The target is ATP synthase subunit delta from a Bacteroidota bacterium, or possibly one domain of it.

Target sequence: MSSYRLSARYAKSLLDLAIEKNQLSEVFNDVHYFNDVLKSVRELNLLLKNPVINADKKQKVIEQVFYPKFNNITKEFLKLVVAKHREEFLPEFATEFISQYNQHKNITVVKVTSAVQLDEAQLSQIKNLLKSDSSISNVEFQTKVDESIIGGYVLQYGDKLYDASIVRALEMLDNNFLDNSYIKKY

Starting binder: DEEAEELYEKMKAAFKELAEEEGAEDAEEYRDRRMEKIKEKNKDNPEMIKIKFRALKLVFKIFIEQ

The two are predicted to dock like this:
């Protein structure tokens, strides 16, 4: 069984329990927080994936970092995962849980790459544009600044890409000149 | 005792590899560079800086002490 299928089963179990106990928002906040720390502190990922470090030490780190803030359902689930020796998959579990939560809430995650940081008004305009797509109901933005696109923005969501960058416009203009003119060389 | 020594050396080697990736000369310099990067990326959220620093310091303690 692939690590994806294992992570999906664990994530589904937590999602279903959180829904049953009417604590989905609290558990989501915990998992999102957990995921953010794992992404930022790569050394914690190294600890969790290291087979030489015993489970008790891994559990104590998880407790000292996360338990002051976490809901009891989240705490007990993390304890179970470590007790089952599955803690090496916790980063994948966190990502998969967030994906299943978004599906449950009909949230479309939209990655926005822009040359400069976008303000709330600009993001709201993009959100309104996206809502013309009938498959999109709720939008969550992930923003990134990349000055190499010169200006404009690039949107990615699901299998779709919408590139409204200045770099692309310049590339299209250059290709158009090459395609349309026999006489520009001779 | 020999098992404990071997475990300690493996943990120490793991941090050395991370330090080399960051261009740090020793584990302490590596830690300081990582803390500064975390502070920069989380400058709008002091509580998150505190939590991420705690996580980094705890992992560092385990890898250095063991």
């Amino acid at each position: 069984m692939s690590s994806y299928r294992l992570s999906a089963r664990y994530a589904k179990s937590l999602l279903d329990l959180a829904i049953e106990k009417n604590q989905l928002s609290e558990v989501f906040n915990d998992v999102h927080y957990f995921n953010d720390v794992l992404k930022s502190v790569r050394e914690l990922n190294l600890l969790l994936k290291n087979p030489v470090i015993n489970a008790d030490k891994k559990q104590k780190v998880i407790e000292q970092v996360f338990y002051p803030k976490f809901n009891n359902i989240t705490k007990e689930f993390l304890k179970l995962v470590v007790a089952k020796h599955r803690e090496e998959f916790l980063p994948e579990f966190a990502t998969e849980f967030i994906s299943q939560y978004n599906q449950h809430k009909n949230i479309t995650v939209v990655k926005v790459t822009s040359a400069v940081q976008l303000d709330e008004a600009q993001l709201s305009q993009i959100k309104n544009l996206l809502k013309s797509d009938s498959s999109i109901s709720n939008v969550e933005f992930q923003t990134k600044v990349d000055e190499s696109i010169i200006g404009g923005y690039v949107l990615q969501y699901g299998d779709k890409l919408y590139d409204a960058s200045i770099v692309r416009a310049l590339e299209m203009l250059d290709n158009n000149f090459l395609d349309n003119s026999y006489i520009k060389k001779y | 005792d020999e098992e404990a020594e071997e475990l300690y050396e493996k943990m120490k080697a793991a941090f050395k590899e991370l330090a080399e990736e960051e261009g740090a000369e020793d584990a302490e310099e590596y830690r300081d560079r990582r803390m500064e990067k975390i502070k920069e990326k989380n400058k709008d959220n002091p509580e998150m800086i505190k939590i991420k620093f705690r996580a980094l310091k705890l992992v560092f303690k385990i890898f250095i002490e063991q």

Nothing here has been measured: every structure and every change in binding is a model's prediction.

## Trial 1: Positions 47 and 48

Would Glu47Trp/Met48Phe be a step backward for this binder? Yes, predicted binding worsens. In the starting design, our first baseline, Glu47 forms a salt bridge with target Lys69 and Met48 rests against target Tyr33. Tryptophan cannot keep that charge pairing, but the variant has no reliable pose to show what goes wrong.

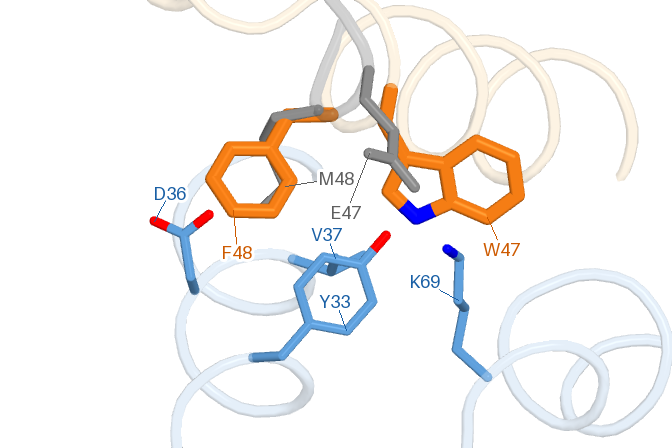
Glu47Trp/Met48Phe with target Tyr33 and Lys69; old side chains are gray, new ones orange and target residues blue. Each close-up shows one of several predicted models, with close polar atoms joined by dashes; only those that persist from model to model count as bonds in the text.

## Trial 2: Positions 51 and 59

Does Ile51Val/Val59Lys improve binding? No, predicted binding is far worse. The baseline's Ile51 touches target Tyr33, while Val59 sits against target Glu43, Leu44 and Leu47. The variant cannot be placed with confidence, but a long, charged lysine plausibly fits poorly beside those leucines.

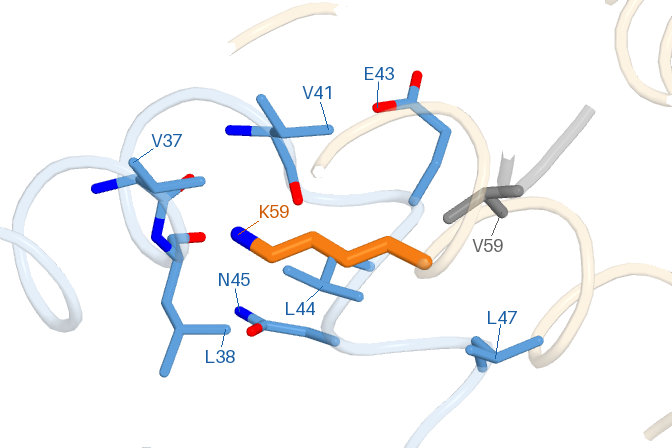
Val59Lys laid onto the earlier pose, with target Glu43, Leu44 and Leu47.

## Trial 3: Positions 18 and 51

Suppose Leu18Met/Ile51Val were present. Would this be a poorer binder? No, the model expects a better one, and it becomes the baseline. Flexible Met18 reaches target Arg42 and Glu43, where leucine touched Leu46, and the smaller Val51 keeps contact with target Tyr33. Either could be responsible, though Val51's presence here points to Lys59 as the previous trial's problem.

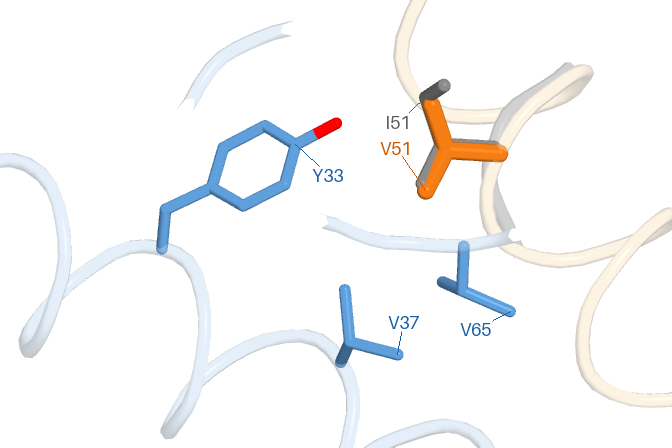
Ile51Val with target Tyr33, Val37 and Val65.

## Trial 4: Positions 30, 52 and 58

Does the Tyr30Gln/Lys52Arg/Leu58Pro variant bind less well than the baseline? Yes, far less well in the prediction, with no dependable pose. Before, Tyr30 hydrogen-bonds to target Glu43, Lys52 pairs with target Asp36, and Leu58 lies against target Val61 and Gln64. Proline is a natural suspect, since it tends to disrupt helices and lands in the binder's third.

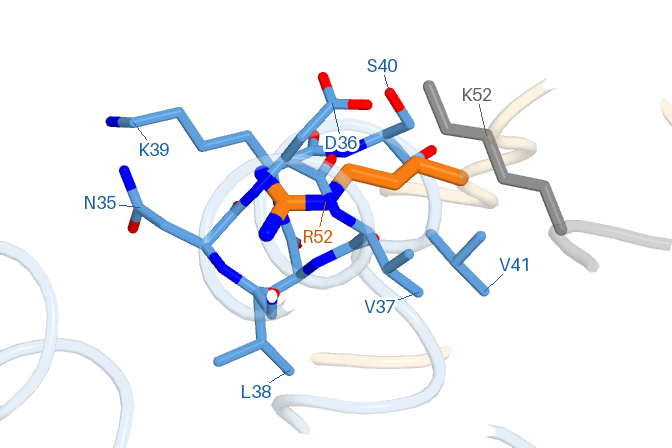
Lys52Arg laid onto the earlier pose, with target Asp36, Val37, Ser40 and Val41.

## Trial 5: Positions 59 and 62

Would Val59Ser/Ile62Leu be a step backward? No, the prediction is more like standing still, so the baseline stays. Ser59 keeps target Glu43 and Leu47 but loses Leu44. Leu62 keeps target Leu47 and trades Ile53 for Lys57. Position 59 appears to tolerate a small side chain, even a polar one.

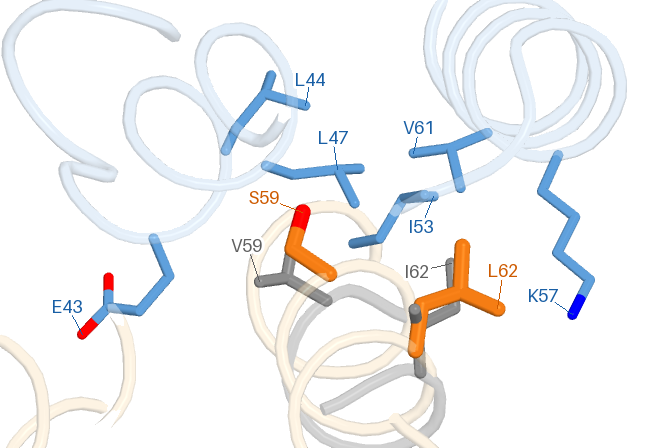
Val59Ser/Ile62Leu with target Glu43, Leu44, Leu47, Ile53 and Lys57.

## Trial 6: Positions 7 and 56

Does Leu7Trp/Leu56His improve binding? No, it makes predicted binding much worse. Trp7 extends leucine's contact with target Pro51 and Val52 to Lys49 and Asn50. His56 gains a hydrogen bond to target Glu43 but leaves Val41, while binder Tyr30 loses its hold on Glu43. The new contacts may be poor compensation for that hold and the hydrophobic packing on Val41.

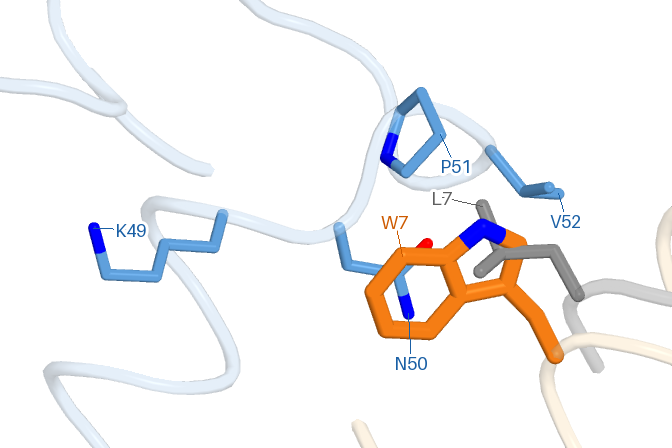
Leu7Trp with target Lys49, Asn50, Pro51 and Val52.

## Trial 7: Positions 11, 54 and 59

Suppose we make Met11Arg/Arg54Leu/Val59Ala. Would the binder be poorer? No, it is predicted to be better, and this is the new baseline. Arg11 touches target Lys49 instead of Leu46 and Asn50. Leu54 exchanges arginine's hydrogen bond to the backbone of target Gln64 for packing on Val65, and Ala59 retains target Glu43 and Leu47 without Leu44. The leucine-valine pairing could help by burying hydrophobic surface, but the effects cannot be separated.

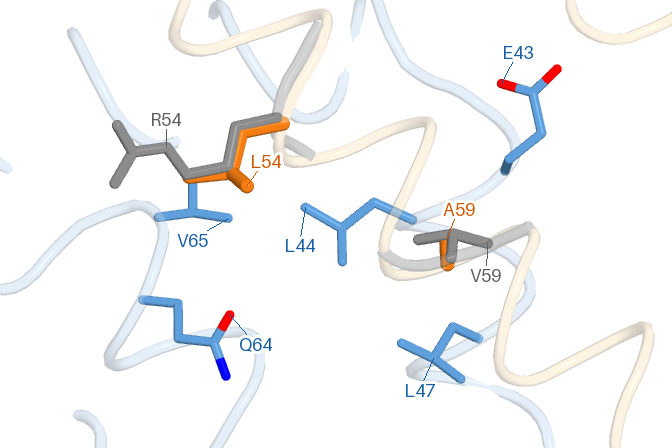
Arg54Leu/Val59Ala with target Glu43, Leu47, Gln64 and Val65.

## Trial 8: Positions 7 and 34

Does Leu7Ile/Arg34Glu bind less well than the baseline? Yes, predicted binding falls sharply. Arg34 forms a salt bridge with target Glu43 and a hydrogen bond to the backbone of target Ser40. Glu34 loses both and sets negative charge beside negative charge, a likely cause. Ile7 also leaves target Pro51, and binder Glu22 loses its salt bridge to target Arg42.

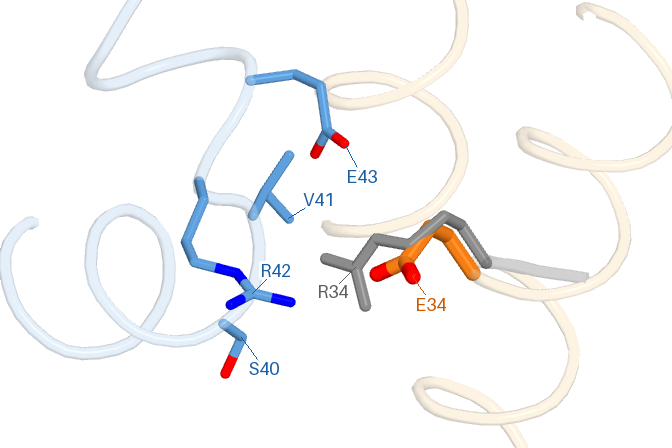
Arg34Glu with target Ser40, Arg42 and Glu43.

## Trial 9: Positions 48 and 58

Would Met48Leu/Leu58Ile set the binder back? Yes, modelled binding worsens. Position 48 still touches target Tyr33, and position 58 still touches target Val61 and Gln64, so the contacts do not explain the decline. Isoleucine branches close to the backbone and may suit this helix less well than leucine.

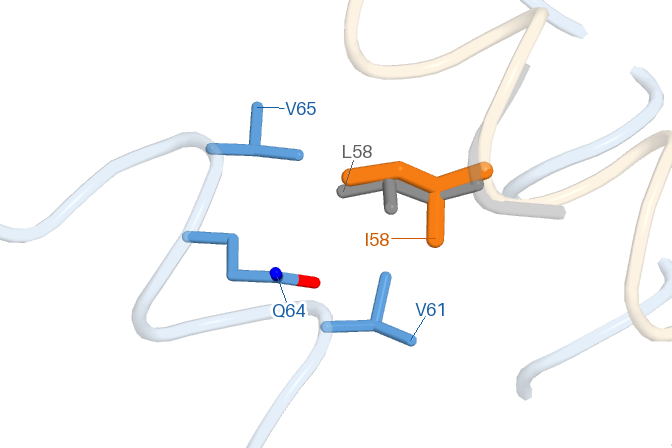
Leu58Ile with target Val61, Gln64 and Val65.

## Trial 10: Positions 11 and 34

Does Arg11Gln/Arg34Lys improve binding? No, the model expects it to worsen. Gln11 swaps contact with target Lys49 for a hydrogen bond to Asn50, and Lys34 preserves arginine's bonds to target Ser40 and Glu43. The cost may lie elsewhere: binder Glu22 loses target Arg42, and binder Ala59 loses target Leu47.

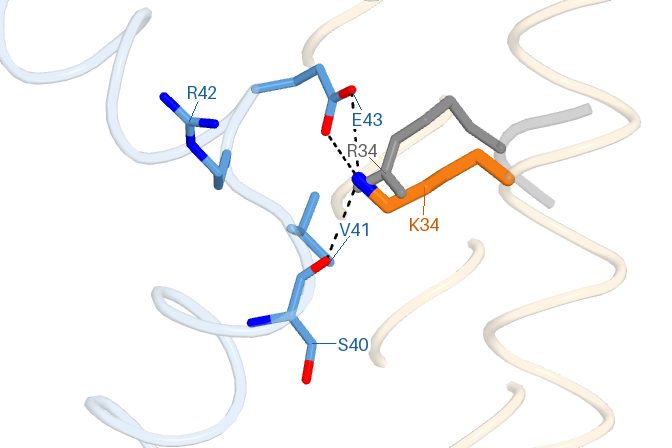
Arg34Lys with target Ser40, Arg42 and Glu43.

## Trial 11: Positions 4, 54 and 55

With Ala4Glu/Leu54Tyr/Ala55Arg, would this be a poorer binder? Yes, a far poorer one by prediction, and its pose is uncertain. In the baseline, Ala4 touches target Pro51, Leu54 touches target Val65, and Ala55 nestles against target Val41 and Val65. All three replacements add bulk and polarity, and arginine seems especially ill suited to a spot between valines.

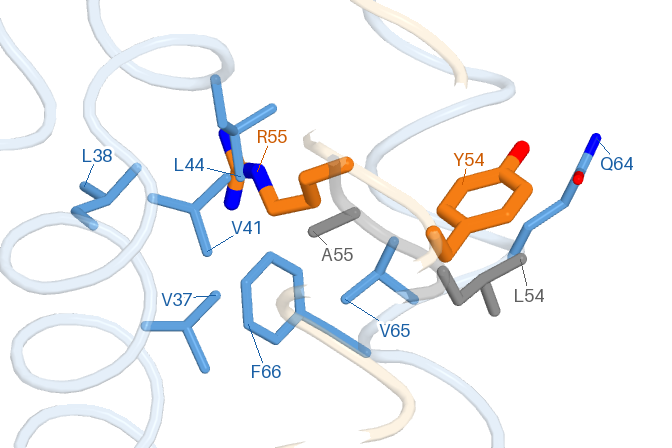
Leu54Tyr/Ala55Arg laid onto the earlier pose, with target Val41, Gln64 and Val65.

## Trial 12: Positions 11, 22 and 56

Does Arg11Ser/Glu22Arg/Leu56Ile bind less well than the baseline? Yes, according to the model. Ser11 leaves target Lys49 to hydrogen-bond with Asn50, and Ile56 keeps leucine's partners, target Val41 and Glu43. Arg22 turns a salt bridge with target Arg42 into a meeting of positive charges, and binder Tyr30 shifts its hydrogen bond from target Glu43 to Arg42. The charge reversal probably contributes.

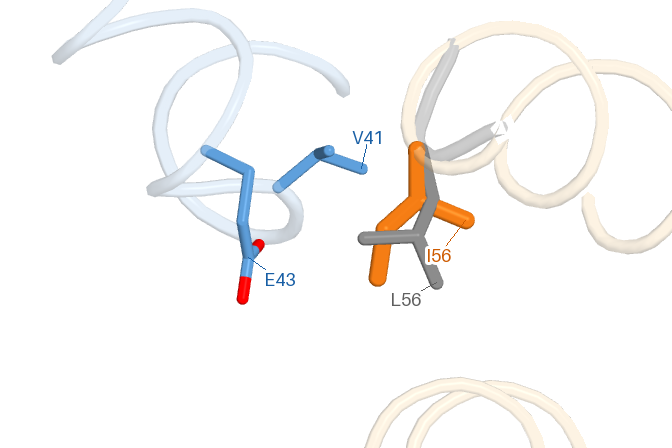
Leu56Ile with target Val41 and Glu43.

## Trial 13: Positions 5, 58 and 66

Would Glu5Ala/Leu58Ile/Gln66Tyr be a step backward? Yes, predicted binding declines. Ala5 loses a faint contact with target Val52, Ile58 keeps target Val61 and Gln64, and Tyr66 keeps target Ile53. Binder Tyr8 and Arg11 also lose contacts around target residues 49 to 52. Leu58Ile has now appeared in two setbacks, though never alone.

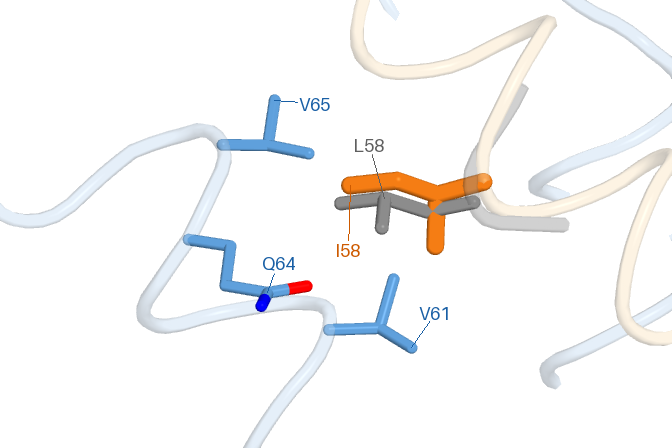
Leu58Ile with target Val61, Gln64 and Val65.

## Trial 14: Positions 52 and 56

Does Lys52Ala/Leu56Phe improve binding? Yes, the model says so, and the variant becomes the baseline. Ala52 gives up lysine's salt bridge to target Asp36 and hydrogen bond to Ser40, merely grazing Ser40 and Val41. Phe56 offers a broader hydrophobic face to leucine's partners, target Val41 and Glu43.

Nearby, binder Lys41 gains a hydrogen bond to the backbone of target Lys39, binder Asn42 gains one to target Ser40, and binder Met48 reaches target Val37. Removing the long lysine may let the surfaces settle together, though neither replacement is tried alone.

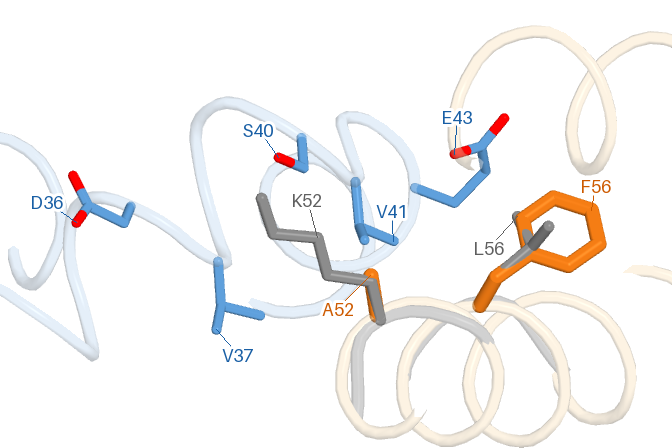
Lys52Ala/Leu56Phe with target Asp36, Ser40, Val41 and Glu43.

## Trial 15: Positions 7 and 62

Suppose Leu7Gln/Ile62Leu were present. Would the binder be poorer? No, it is predicted to be about as good, and the baseline stands. Gln7 keeps target Val52 but loses Pro51, while Leu62 adds target Lys57 to Leu47 and Ile53. Either hydrophobic isomer seems acceptable at 62.

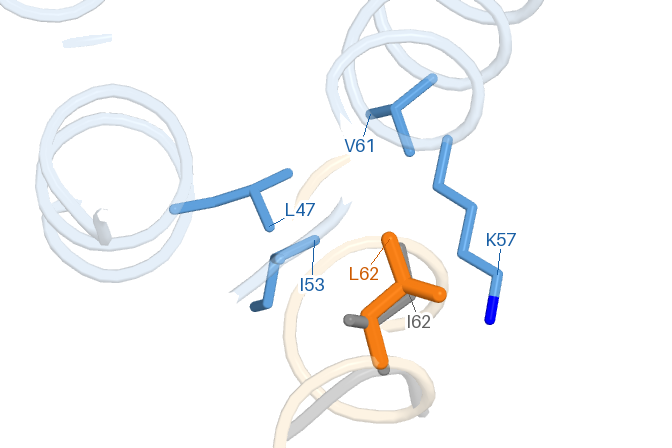
Ile62Leu with target Leu47, Ile53 and Lys57.

## Trial 16: Positions 34, 41 and 55

Does Arg34Tyr/Lys41His/Ala55Trp bind less well than the baseline? Yes, predicted binding is far weaker, and no trustworthy pose emerges. Tyrosine cannot reproduce Arg34's salt bridge to target Glu43, and histidine may not reach target Lys39's backbone as Lys41 does. Tryptophan probably overfills Ala55's space against target Val41 and Val65.

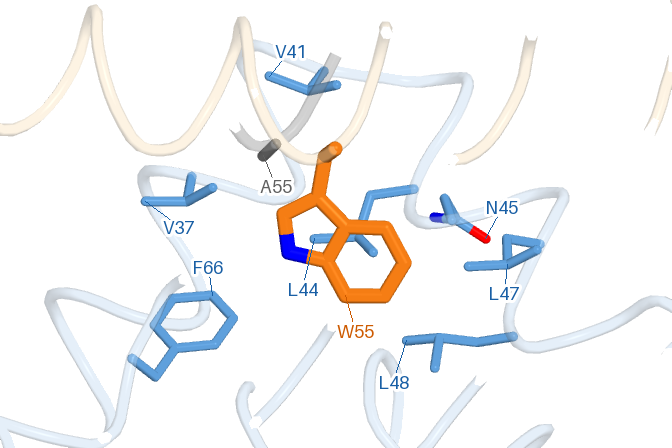
Ala55Trp laid onto the earlier pose, with target Val37, Val41 and Leu44.

## Trial 17: Positions 9 and 14

Would Glu9Gln/Ala14Val set the binder back? No, the prediction barely moves, and neither replacement is kept. Neither original residue has a lasting contact with the target. Gln9 adds none and Val14 only brushes target Asn50, which fits the flat result.

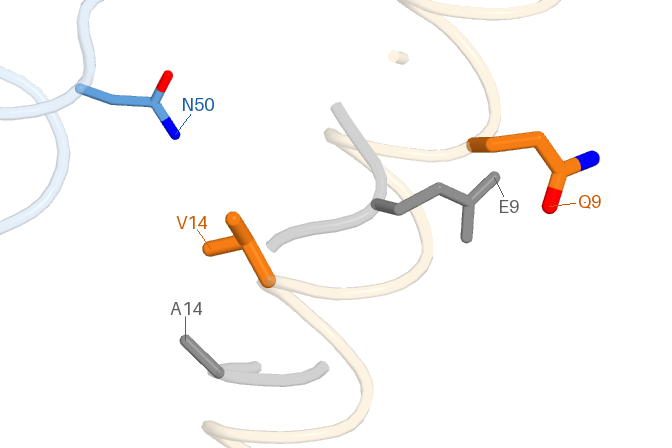
Glu9Gln/Ala14Val with target Asn50.

## Trial 18: Positions 7 and 9

Does Leu7Gln/Glu9Gln improve binding? No, it is predicted to be roughly neutral, leaving the baseline unchanged. Gln7 gives up leucine's packing on target Pro51 and Val52, and position 9 remains out of contact. That packing apparently contributes little.

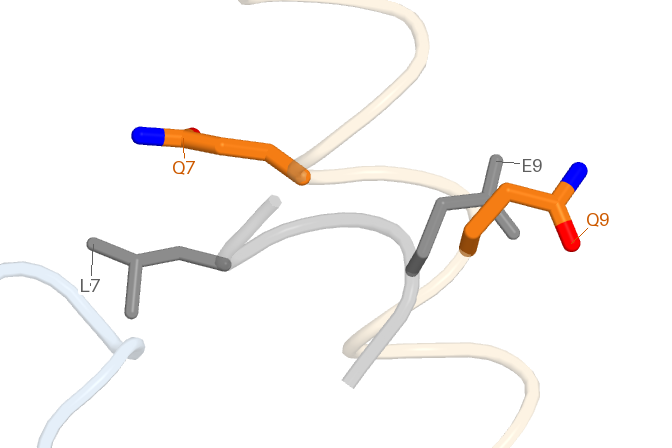
Leu7Gln/Glu9Gln with the old binder laid onto the new pose, and no target residue near enough to draw.

## What this target wants

The best design comes from trial 14 and carries Met11Arg/Leu18Met/Ile51Val/Lys52Ala/Arg54Leu/Leu56Phe/Val59Ala. It has a confidently modelled interface and is predicted to bind far better than the start.

Final binder: DEEAEELYEKRKAAFKEMAEEEGAEDAEEYRDRRMEKIKEKNKDNPEMIKVAFLAFKLAFKIFIEQ

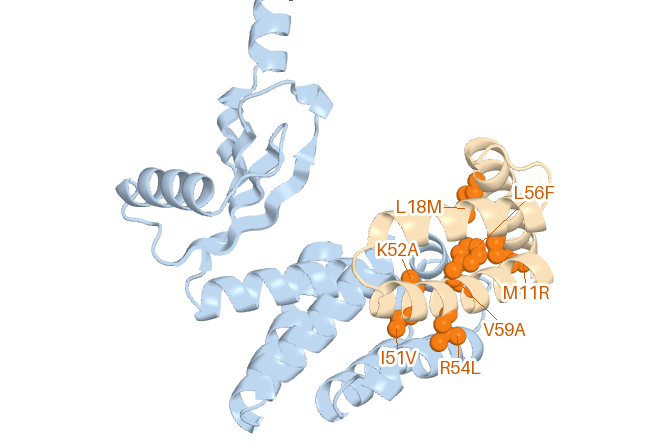
The final complex, with the target pale blue, the binder pale orange and side chains changed from the start as orange spheres.

The predictions favor a hydrophobic face on the binder's third helix. Met48 and Val51 cover target Tyr33, Leu54 meets target Val65, Phe56 meets target Val41, and Leu58 meets target Val61. Ile62 and Phe63 cover target Leu47 and Ile53. Between these larger side chains, small ones are favored, with alanine at 52, 55 and 59.

Alongside that face, they favor matched polar partners: binder Glu22 for target Arg42, and binder Arg34 and Tyr30 for target Glu43. Binder positions 7 and 9 look more forgiving, as both accept glutamine.

Although each was tried only with other replacements, the predictions argue against reversing the charge at binder position 22 or 34, or placing bulk at 55, histidine at 56, proline or isoleucine at 58, or lysine at 59.